The starting design is an antibody Fv modelled against a DUF427 domain-containing protein from Devosia. Its VH loops cover a short helical stretch and the hydrophobic surface beside it, while its VL loops meet a charged patch alongside. Every structure and outcome here is predicted, and none comes from a binding measurement.

Target sequence: MQPHSKTSDFTIAPVEGRVHIVVDDAQIIDSRRALRLERPGAPARIYVPMEDIRSDLLLATDERRQTELGEVHLYTVRTATATVENAAEYVSEPAPGVETLRDHVHFLDDKARCEISPV

Starting design: VH: EVQLVESGAEVKKPGASVKVSCKASGYTFDEHNIHWVRQAPGQRLEWMGWIMHFPELTKYSQKFQDRVTITRDTSASTAYMELSSLRSEDTAIYYCARQVILASRRRPGSYVSVLDYWGQGTLVTVSS VL: QSALTQPASVSGSPGQSITISCTGTSSDVGDFDDVSWFQQHPGKAPKLMLYDVSERPSGVSSRFSGSKSGNTASLTISGLQAEDEADYYCSSYLRGNRFVFGGGTKLTVL

Backbone model:
């Protein structure tokens, strides 16, 4: 039985170490509770708890999408020097099999840099 | 101008609940977390928890987690703090405060979190 | 939850300078880089005096200054005035949008 999967072969595991998310050279998050989502044939994704993010830097948009991971809401990142529209996907209603992603955020690879520091 | 206006003082008996409101004006309510901090007579400030408005998420101090509920009504730009199972040691002034994020001048590229505006405080007295 | 230690009281005379210390004693405060100071007069809400260790909000007198060395932050008030008599609290941001406060320092102006 695949404890982390729904109809796709997802696996979800804690990231060992600290995860920093950087947008336009600004570090907007430092988390030690990130999750890694993997499946065959796709790059891994990093999800951080929404509560670990400096909330004033994320602005909710009206865009919601149904995805294979469930319903996501898109967020814009606003730093002192940049506004990066639709930069993050917040998992509001996870699909069956990925419930642990509830209230986590994935920053899109073309809009943010994810740095993992080993422990 | 940024203002946080709290509801009036309350007198409660042990075992009751209290719900304090915090009405915000002068800024975009949805963009800033609201924190609740209390202060018993002659005592230190004590952080209780916060609410993020979109999405609606809360975080509570471990001390209060069993008894506190923080909510909001975004259409009224109002946050609420409810404390249940009141005891005499819950007699305190309860403040709401707005969180703002500012770029750090000391550490370029970094940010700091600040409680910049506070409500006037709500005295809750718990007595038999 | 006292990850921050302050002296219970300090005193000074009008015109003097005083310094109030705030020491982080827990790994939860990290590098102690996100420190604020609040002034509280009796019966009033706390007022932000400094943030980011040393930055003054608009409207705060330049007599209030801040510094940090290691895990100790300091608030210095120069040219003491009678209205400076109040309680002073340091606070530190903790990961996950949490805050912790010091125990407070009562400043008496003699």
């Amino acid at each position: 039985m695949q404890p982390h999967s729904k109809t796709s072969d997802f696996t979800i595991a804690p990231v060992e170490g600290r995860v920093h998310i950087v947008v336009d050279d600004a570090q907007i998050i430092d988390s030690r509770r990130a999750l890694r989502l993997e499946r065959p044939g796709a790059p891994a994704r990093i999800y951080v708890p929404m509560e670990d993010i400096r909330s004033d830097l994320l602005l909710a948009t009206d865009e919601r999408r149904q995805t294979e991971l469930g319903e996501v809401h898109l967020y814009t990142v606003r730093t002192a020097t940049a506004t990066v529209e639709n930069a993050a996907e917040y998992v509001s209603e996870p699909a069956p099999g990925v419930e642990t992603l509830r209230d986590h955020v994935h920053f899109l690879d073309d809009k943010a840099r994810c740095e993992i520091s080993p422990v | 101008e940024v203002q946080l206006v709290e509801s009036g003082a309350e007198v409660k008996k042990p075992g009751a609940s209290v719900k304090v409101s915090c009405k915000a004006s002068g800024y975009t309510f949805d963009e800033h977390n609201i924190h609740w901090v209390r202060q018993a007579p002659g005592q230190r400030l004590e952080w209780m928890g916060w609410i993020m408005h979109f999405p609606e998420l809360t975080k509570y101090s471990q001390k209060f987690q069993d008894r506190v509920t923080i909510t909001r009504d975004t259409s009224a730009s109002t946050a609420y703090m409810e404390l249940s199972s009141l005891r005499s040691e819950d007699t305190a002034i309860y403040y709401c405060a707005r969180q703002v994020i500012l770029a750090s001048r000391r550490r370029p590229g970094s940010y700091v979190s600040v409680l910049d505006y506070w409500g006037q405080g709500t005295l809750v007295t718990v007595s038999s | 939850q006292s990850a921050l230690t302050q002296p219970a009281s300090v005193s000074g005379s009008p015109g003097q300078s005083i310094t109030i210390s705030c020491t982080g004693t827990s790994s939860d405060v990290g590098d102690f880089d996100d420190v604020s100071w609040f002034q509280q007069h009796p019966g009033k809400a706390p007022k932000l005096m400094l943030y980011d260790v040393s930055e003054r909000p608009s409207g705060v007198s330049s007599r209030f200054s801040g510094s940090k060395s290691g895990n100790t932050a300091s608030l210095t008030i120069s040219g003491l005035q009678a209205e400076d008599e109040a309680d002073y609290y340091c606070s530190s941001y903790l990961r996950g949008n949490r805050f912790v406060f010091g125990g407070g320092t009562k400043l008496t102006v003699l």

Numbering is sequential along each chain; binder residues are marked VH or VL, and all others are the target's. CDR-H3 and the VL loops surround Arg54, CDR-H1 meets Ser55 and Asp56, and CDR-H2 covers Met50. Each mutant is compared with the baseline, the best design so far.

What does VH Tyr111His do? This CDR-H3 tyrosine lies against Ala26, Arg54, Leu57, Thr79 and Ala80, with hydrogen bonds from its backbone to Arg54 and from its hydroxyl to the Ala80 backbone.

Prediction: A predicted loss, with no reliable pose. The smaller, more polar ring probably fills the site poorly.

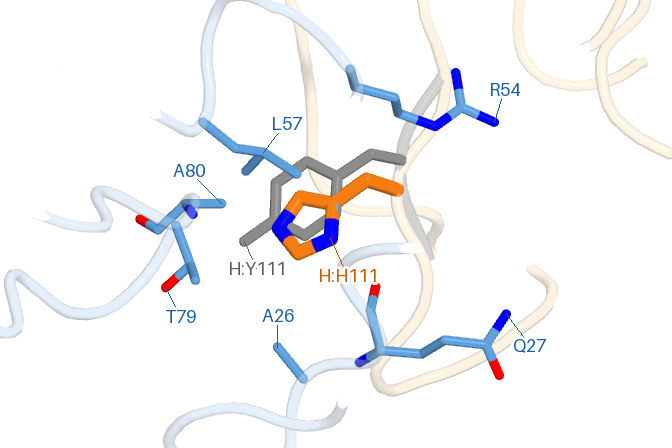
VH Tyr111His near Arg54, Leu57 and Ala80, with the old side chain gray, the new one orange and target residues blue. Here and below, any dashes link polar atoms that lie close in one sampled model; the text goes by what most predictions agree on, which may be fewer bonds.

How does VL Asn97Ser fare, where the CDR-L3 asparagine hydrogen-bonds to the backbone of Glu51 and Ile53?

Prediction: The edit is predicted to impair binding greatly, and the complex becomes uncertain. Serine may be too short to bridge those backbone groups.

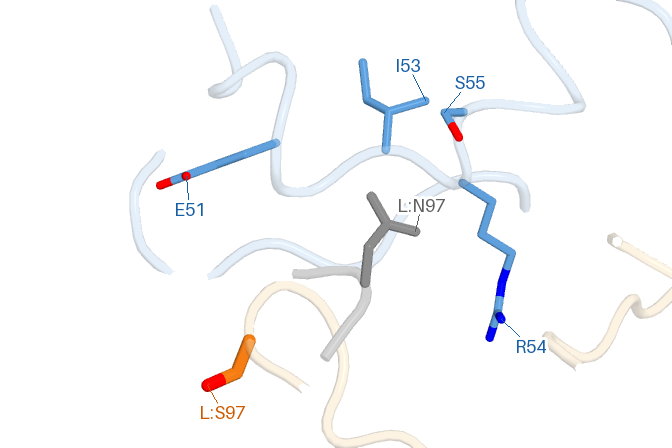
VL Asn97Ser overlaid on the baseline pose, beside Glu51 and Ile53.

What if VH Leu57Asp comes with VL Asp34Gln? The CDR-H2 leucine rests on Met50, and the CDR-L1 aspartate forms a salt bridge with Arg54.

Prediction: A large predicted loss, without a dependable pose. Placing charge against methionine or removing the salt bridge could each be responsible.

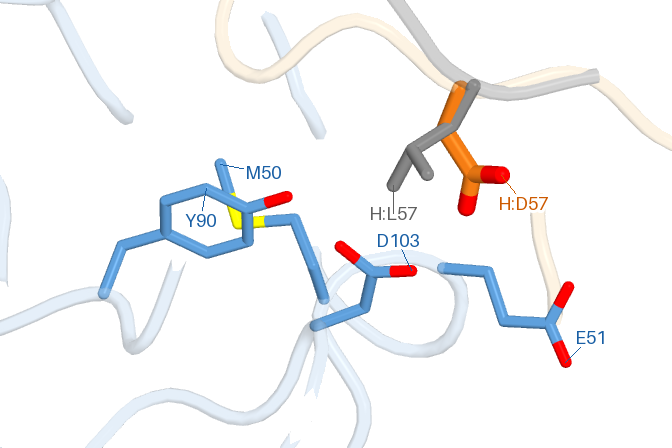
VH Leu57Asp overlaid on the baseline pose, near Met50, Glu51 and Asp103.

What comes of VH Ile101Val? This CDR-H3 isoleucine touches Arg54, Asp56 and Leu57, and its backbone hydrogen-bonds to Asp56.

Prediction: A large predicted gain, and this mutant becomes the baseline. Valine keeps the same contacts, so they do not explain the result; perhaps the smaller side chain fits with less strain.

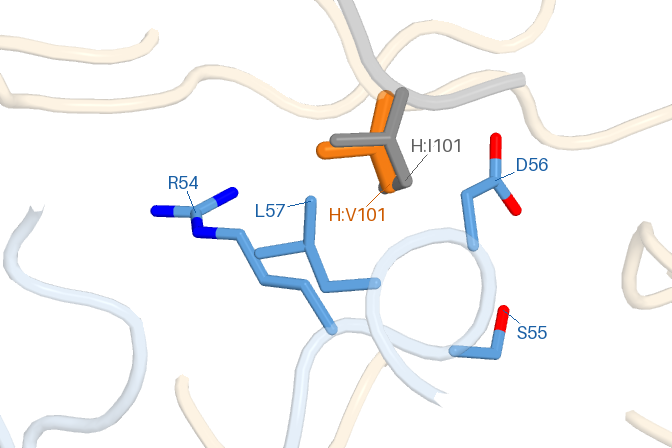
VH Ile101Val against Arg54, Asp56 and Leu57.

How about VH Ala103Ile with VH Tyr111Thr, both in CDR-H3? The alanine grazes Ala80, while the tyrosine now lies against Ala26, Leu57 and Thr79, its hydrogen bonds intact.

Prediction: This mutant is expected to be a much weaker binder and cannot be placed reliably. Losing the ring is a plausible cause, though isoleucine might also crowd Ala80.

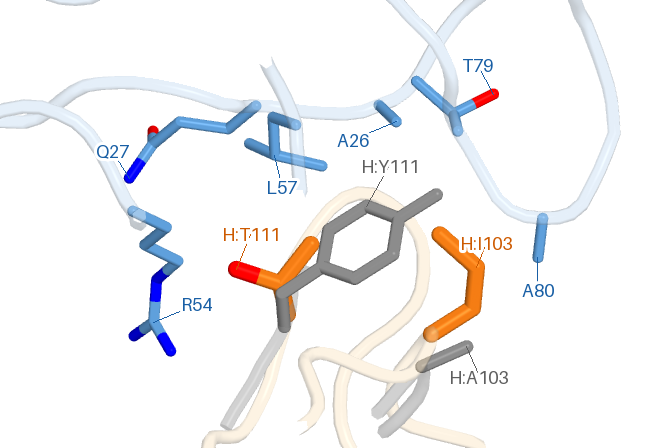
VH Tyr111Thr and VH Ala103Ile near Leu57, Thr79 and Ala80.

What happens with VH Tyr111Ile alone, in that same site beside Leu57 and Thr79?

Prediction: A large predicted loss. Isoleucine touches Ile28 and Arg54 and keeps the backbone bond, but gives up Ala26, Leu57, Thr79 and Ala80; VH His32 also loses its hydrogen bond to Asp56. Hydrophobicity alone seems insufficient.

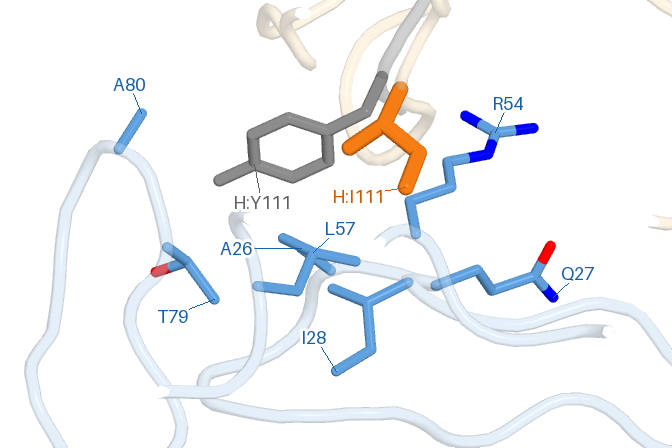
VH Tyr111Ile among Ile28, Arg54, Leu57 and Thr79.

What follows from VH Asn33Ser with VL Asp34Tyr? The CDR-H1 asparagine hydrogen-bonds to Ser55, and the aspartate pairs with Arg54.

Prediction: The pair is predicted to impair binding severely, leaving no trustworthy pose. VL position 34 again loses its charge, but the shorter serine may share the blame.

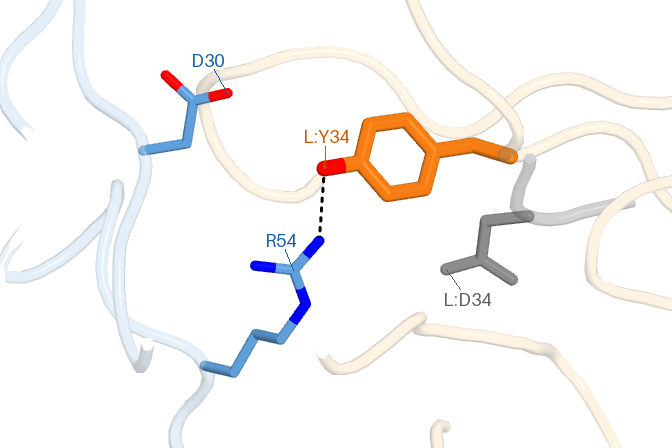
VL Asp34Tyr near the target's Asp30 and Arg54.

And VH Tyr111Lys, which puts a flexible, charged chain where the ring meets Ala26, Leu57 and Thr79?

Prediction: A much weaker binder is expected, and its placement is unresolved. A positive charge probably suits neither the hydrophobic surface nor nearby Arg54.

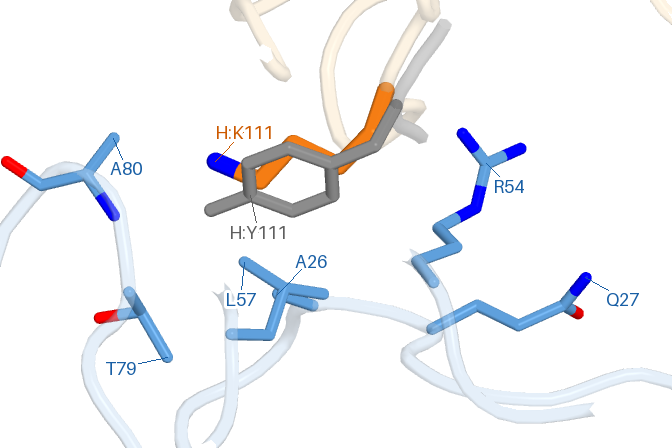
VH Tyr111Lys near Arg54, Leu57 and Thr79.

What do VH Ser110Thr and VL Arg95Glu do together? The CDR-H3 serine has no lasting contact, and the CDR-L3 arginine only brushes Asp30.

Prediction: They are predicted to improve binding, and both join the baseline. Threonine meets Gln27, while glutamate touches Ser31 and Asp52 and hydrogen-bonds to the Arg32 backbone. VH Tyr111 shifts from Ala26 to Ile28. An acid may suit the neighborhood of Arg32 and Arg33 despite the like charge of Asp52, but either edit could supply the gain.

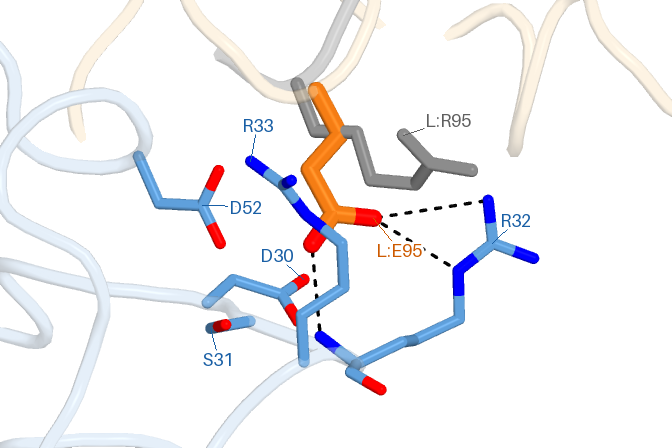
VL Arg95Glu beside Ser31, Arg32, Arg33 and Asp52.

How does VH Met52Gln fare, given that this CDR-H2 methionine lies against Met50 and Ser55?

Prediction: A predicted loss. Glutamine keeps Ser55 but leaves Met50, and VH Phe54 loses a backbone hydrogen bond to Tyr75. An amide is probably a poorer partner for the nonpolar Met50.

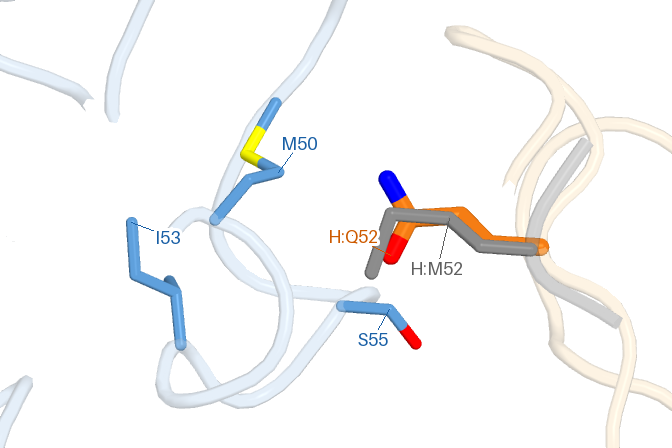
VH Met52Gln beside Met50 and Ser55.

What about VH Val112Trp with VL Asn97Trp? The CDR-H3 valine skims Arg54, and the asparagine holds the backbone of Glu51 and Ile53.

Prediction: This mutant is expected to be a far weaker binder. Both tryptophans make only marginal contact, the asparagine's hydrogen bonds vanish, and VL Glu95 loses its bond to Arg32. Disruption of CDR-L3 is a likely contributor, though the edits cannot be separated.

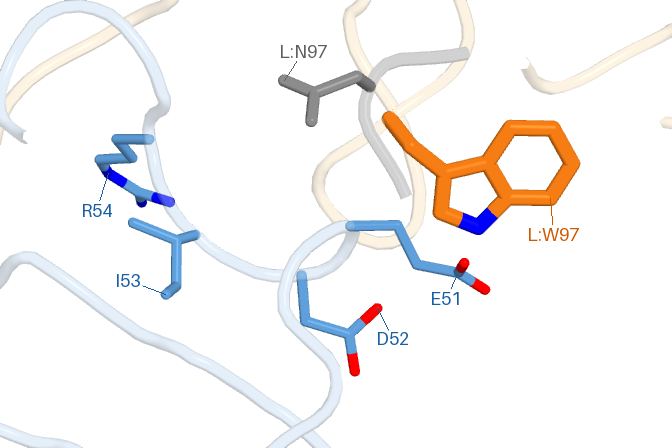
VL Asn97Trp near Glu51, Asp52 and Ile53.

What does VL Gly30Glu do at a CDR-L1 position with no consistent target contact?

Prediction: Predicted binding is essentially unchanged, so the baseline keeps glycine. Glutamate forms salt bridges with Arg18 and Arg32, but the costs of shedding water and replacing a flexible glycine may offset them.

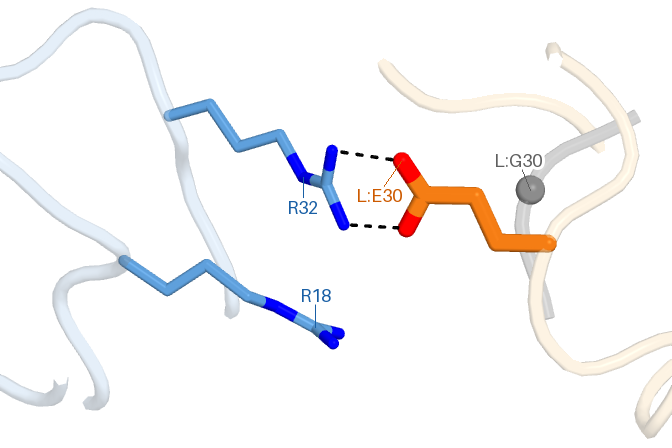
VL Gly30Glu with Arg18 and Arg32.

What of VH Tyr111Phe? The tyrosine's ring now touches Ile28, Leu57 and Thr79, and its hydroxyl bonds to the Ala80 backbone.

Prediction: The edit is predicted to impair binding. Phenylalanine retains that packing and adds Ala26 and Gln27, yet lacks the bond to Ala80, which suggests that the hydroxyl matters.

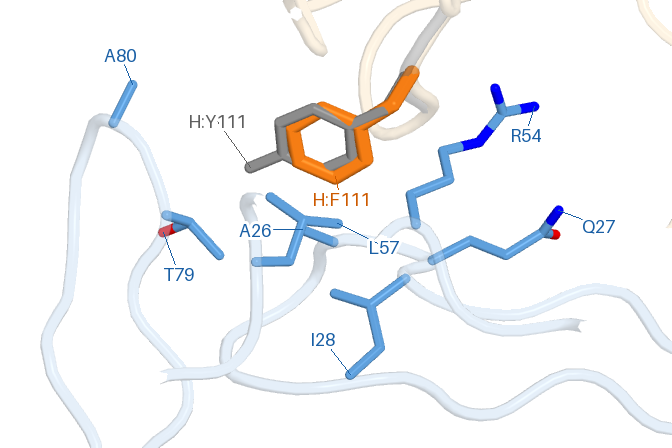
VH Tyr111Phe among Ile28, Leu57, Thr79 and Ala80.

How does VH Pro55Ser turn out, where the CDR-H2 proline sits against Met50, Tyr75 and Tyr90?

Prediction: A large predicted loss. Serine makes no lasting contact, and VH Phe54 trades its backbone bond to Tyr75 for packing against Met50 and Tyr75. Proline probably provides both nonpolar surface and loop shape.

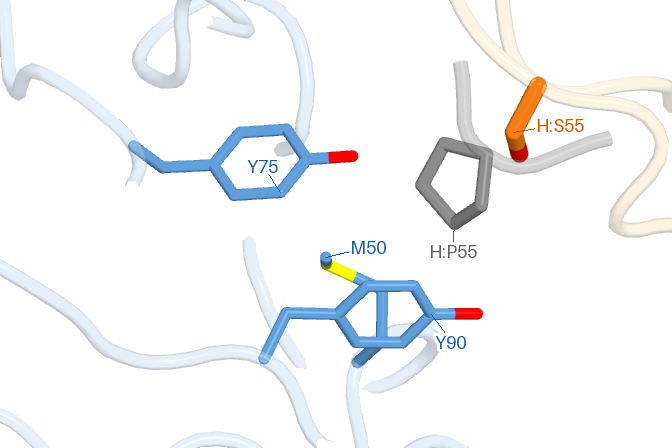
VH Pro55Ser beside Met50, Tyr75 and Tyr90.

What if VH Phe54Leu accompanies VL Asn97His? The CDR-H2 phenylalanine bonds through its backbone to Tyr75, and the asparagine bonds to the backbone of Glu51 and Ile53.

Prediction: A weaker binder is expected. Those bonds persist, leucine adds contact with Ala60, and histidine presses against Glu51 and Arg54. VH Tyr111 loses Ile28, but the contacts offer no clear explanation.

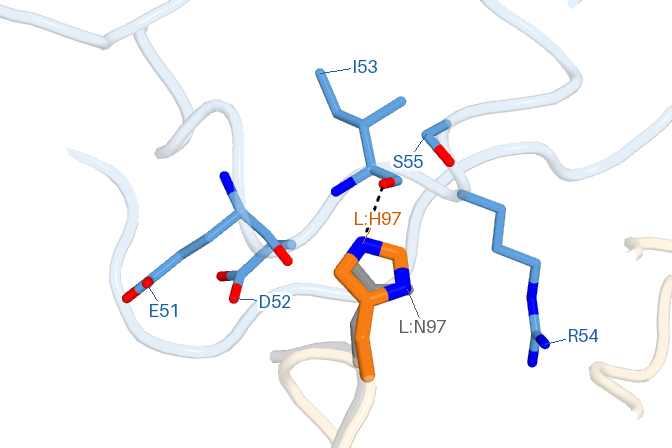
VL Asn97His near Glu51, Ile53 and Arg54.

What is the effect of VH Val100Ala, where the CDR-H3 valine just reaches Asp56?

Prediction: No appreciable change is predicted, and valine stays. Alanine touches Asp56 just as lightly, so this side chain seems to contribute little.

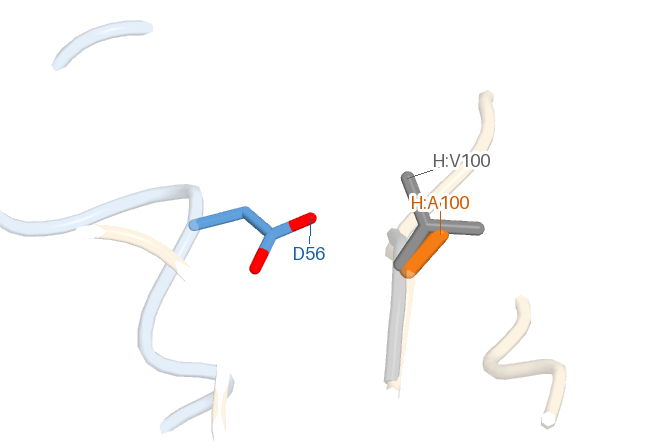
VH Val100Ala beside Asp56.

How do VL Asp34Glu and VL Tyr93Phe fare together? The aspartate forms a salt bridge with Arg54, and the CDR-L3 tyrosine lies against that same arginine.

Prediction: A predicted gain, and both edits enter the baseline. The salt bridge and ring contact remain, and VH Lys59 gains packing against Glu51. Glutamate's reach or the less polar ring may improve the fit, but neither is tested alone.

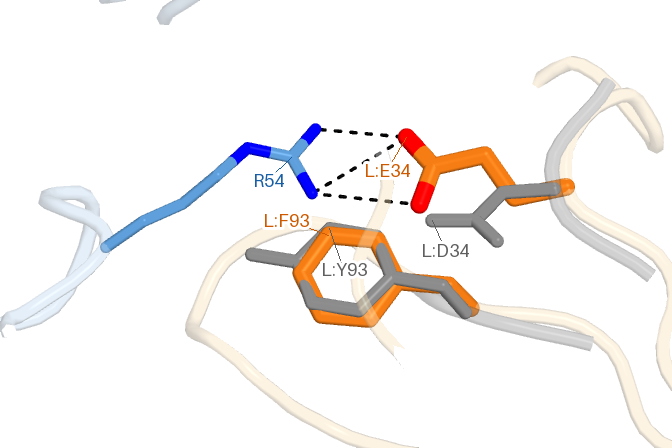
VL Asp34Glu and VL Tyr93Phe around Arg54.

The best design overall carries VH Ile101Val, VH Ser110Thr, VL Asp34Glu, VL Tyr93Phe and VL Arg95Glu. It is expected to be a much stronger binder than the start, and its interface is modelled with confidence.

Final design: VH: EVQLVESGAEVKKPGASVKVSCKASGYTFDEHNIHWVRQAPGQRLEWMGWIMHFPELTKYSQKFQDRVTITRDTSASTAYMELSSLRSEDTAIYYCARQVVLASRRRPGTYVSVLDYWGQGTLVTVSS VL: QSALTQPASVSGSPGQSITISCTGTSSDVGDFDEVSWFQQHPGKAPKLMLYDVSERPSGVSSRFSGSKSGNTASLTISGLQAEDEADYYCSSFLEGNRFVFGGGTKLTVL

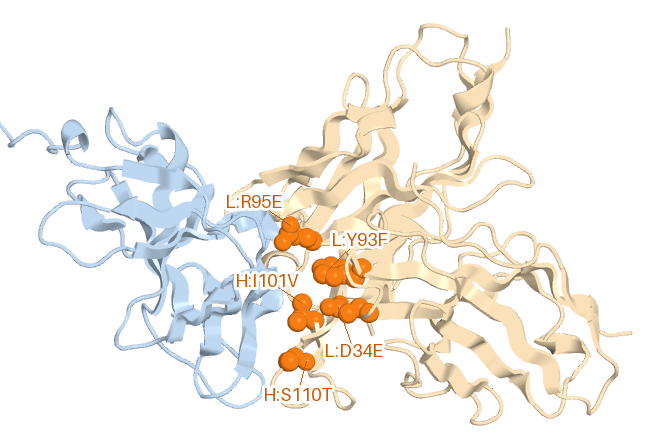
The final complex, with the target pale blue, the binder pale orange and side chains that differ from the start as orange spheres.

What, then, does this target want? The predictions favor tyrosine at VH 111, with its ring against Leu57 and Thr79 and its hydroxyl reaching Ala80; other aromatic rings lose less than isoleucine or lysine. Around Arg54 they favor a compact valine at VH 101 and an acid at VL 34 with an aromatic ring at VL 93, best as glutamate and phenylalanine together. The Met50 patch suits nonpolar VH Met52 and VH Pro55, and the backbone of Glu51 and Ile53 suits the amide of VL Asn97. VH Thr110 and VL Glu95 are favored as a pair, the glutamate forming a salt bridge with Arg33 in the final model.

The predictions argue against polar replacements facing Met50, against shortening VL Asn97 and, from paired edits only, against enlarging it or neutralizing VL position 34. Extra contacts alone, even salt bridges, do not ensure a predicted gain.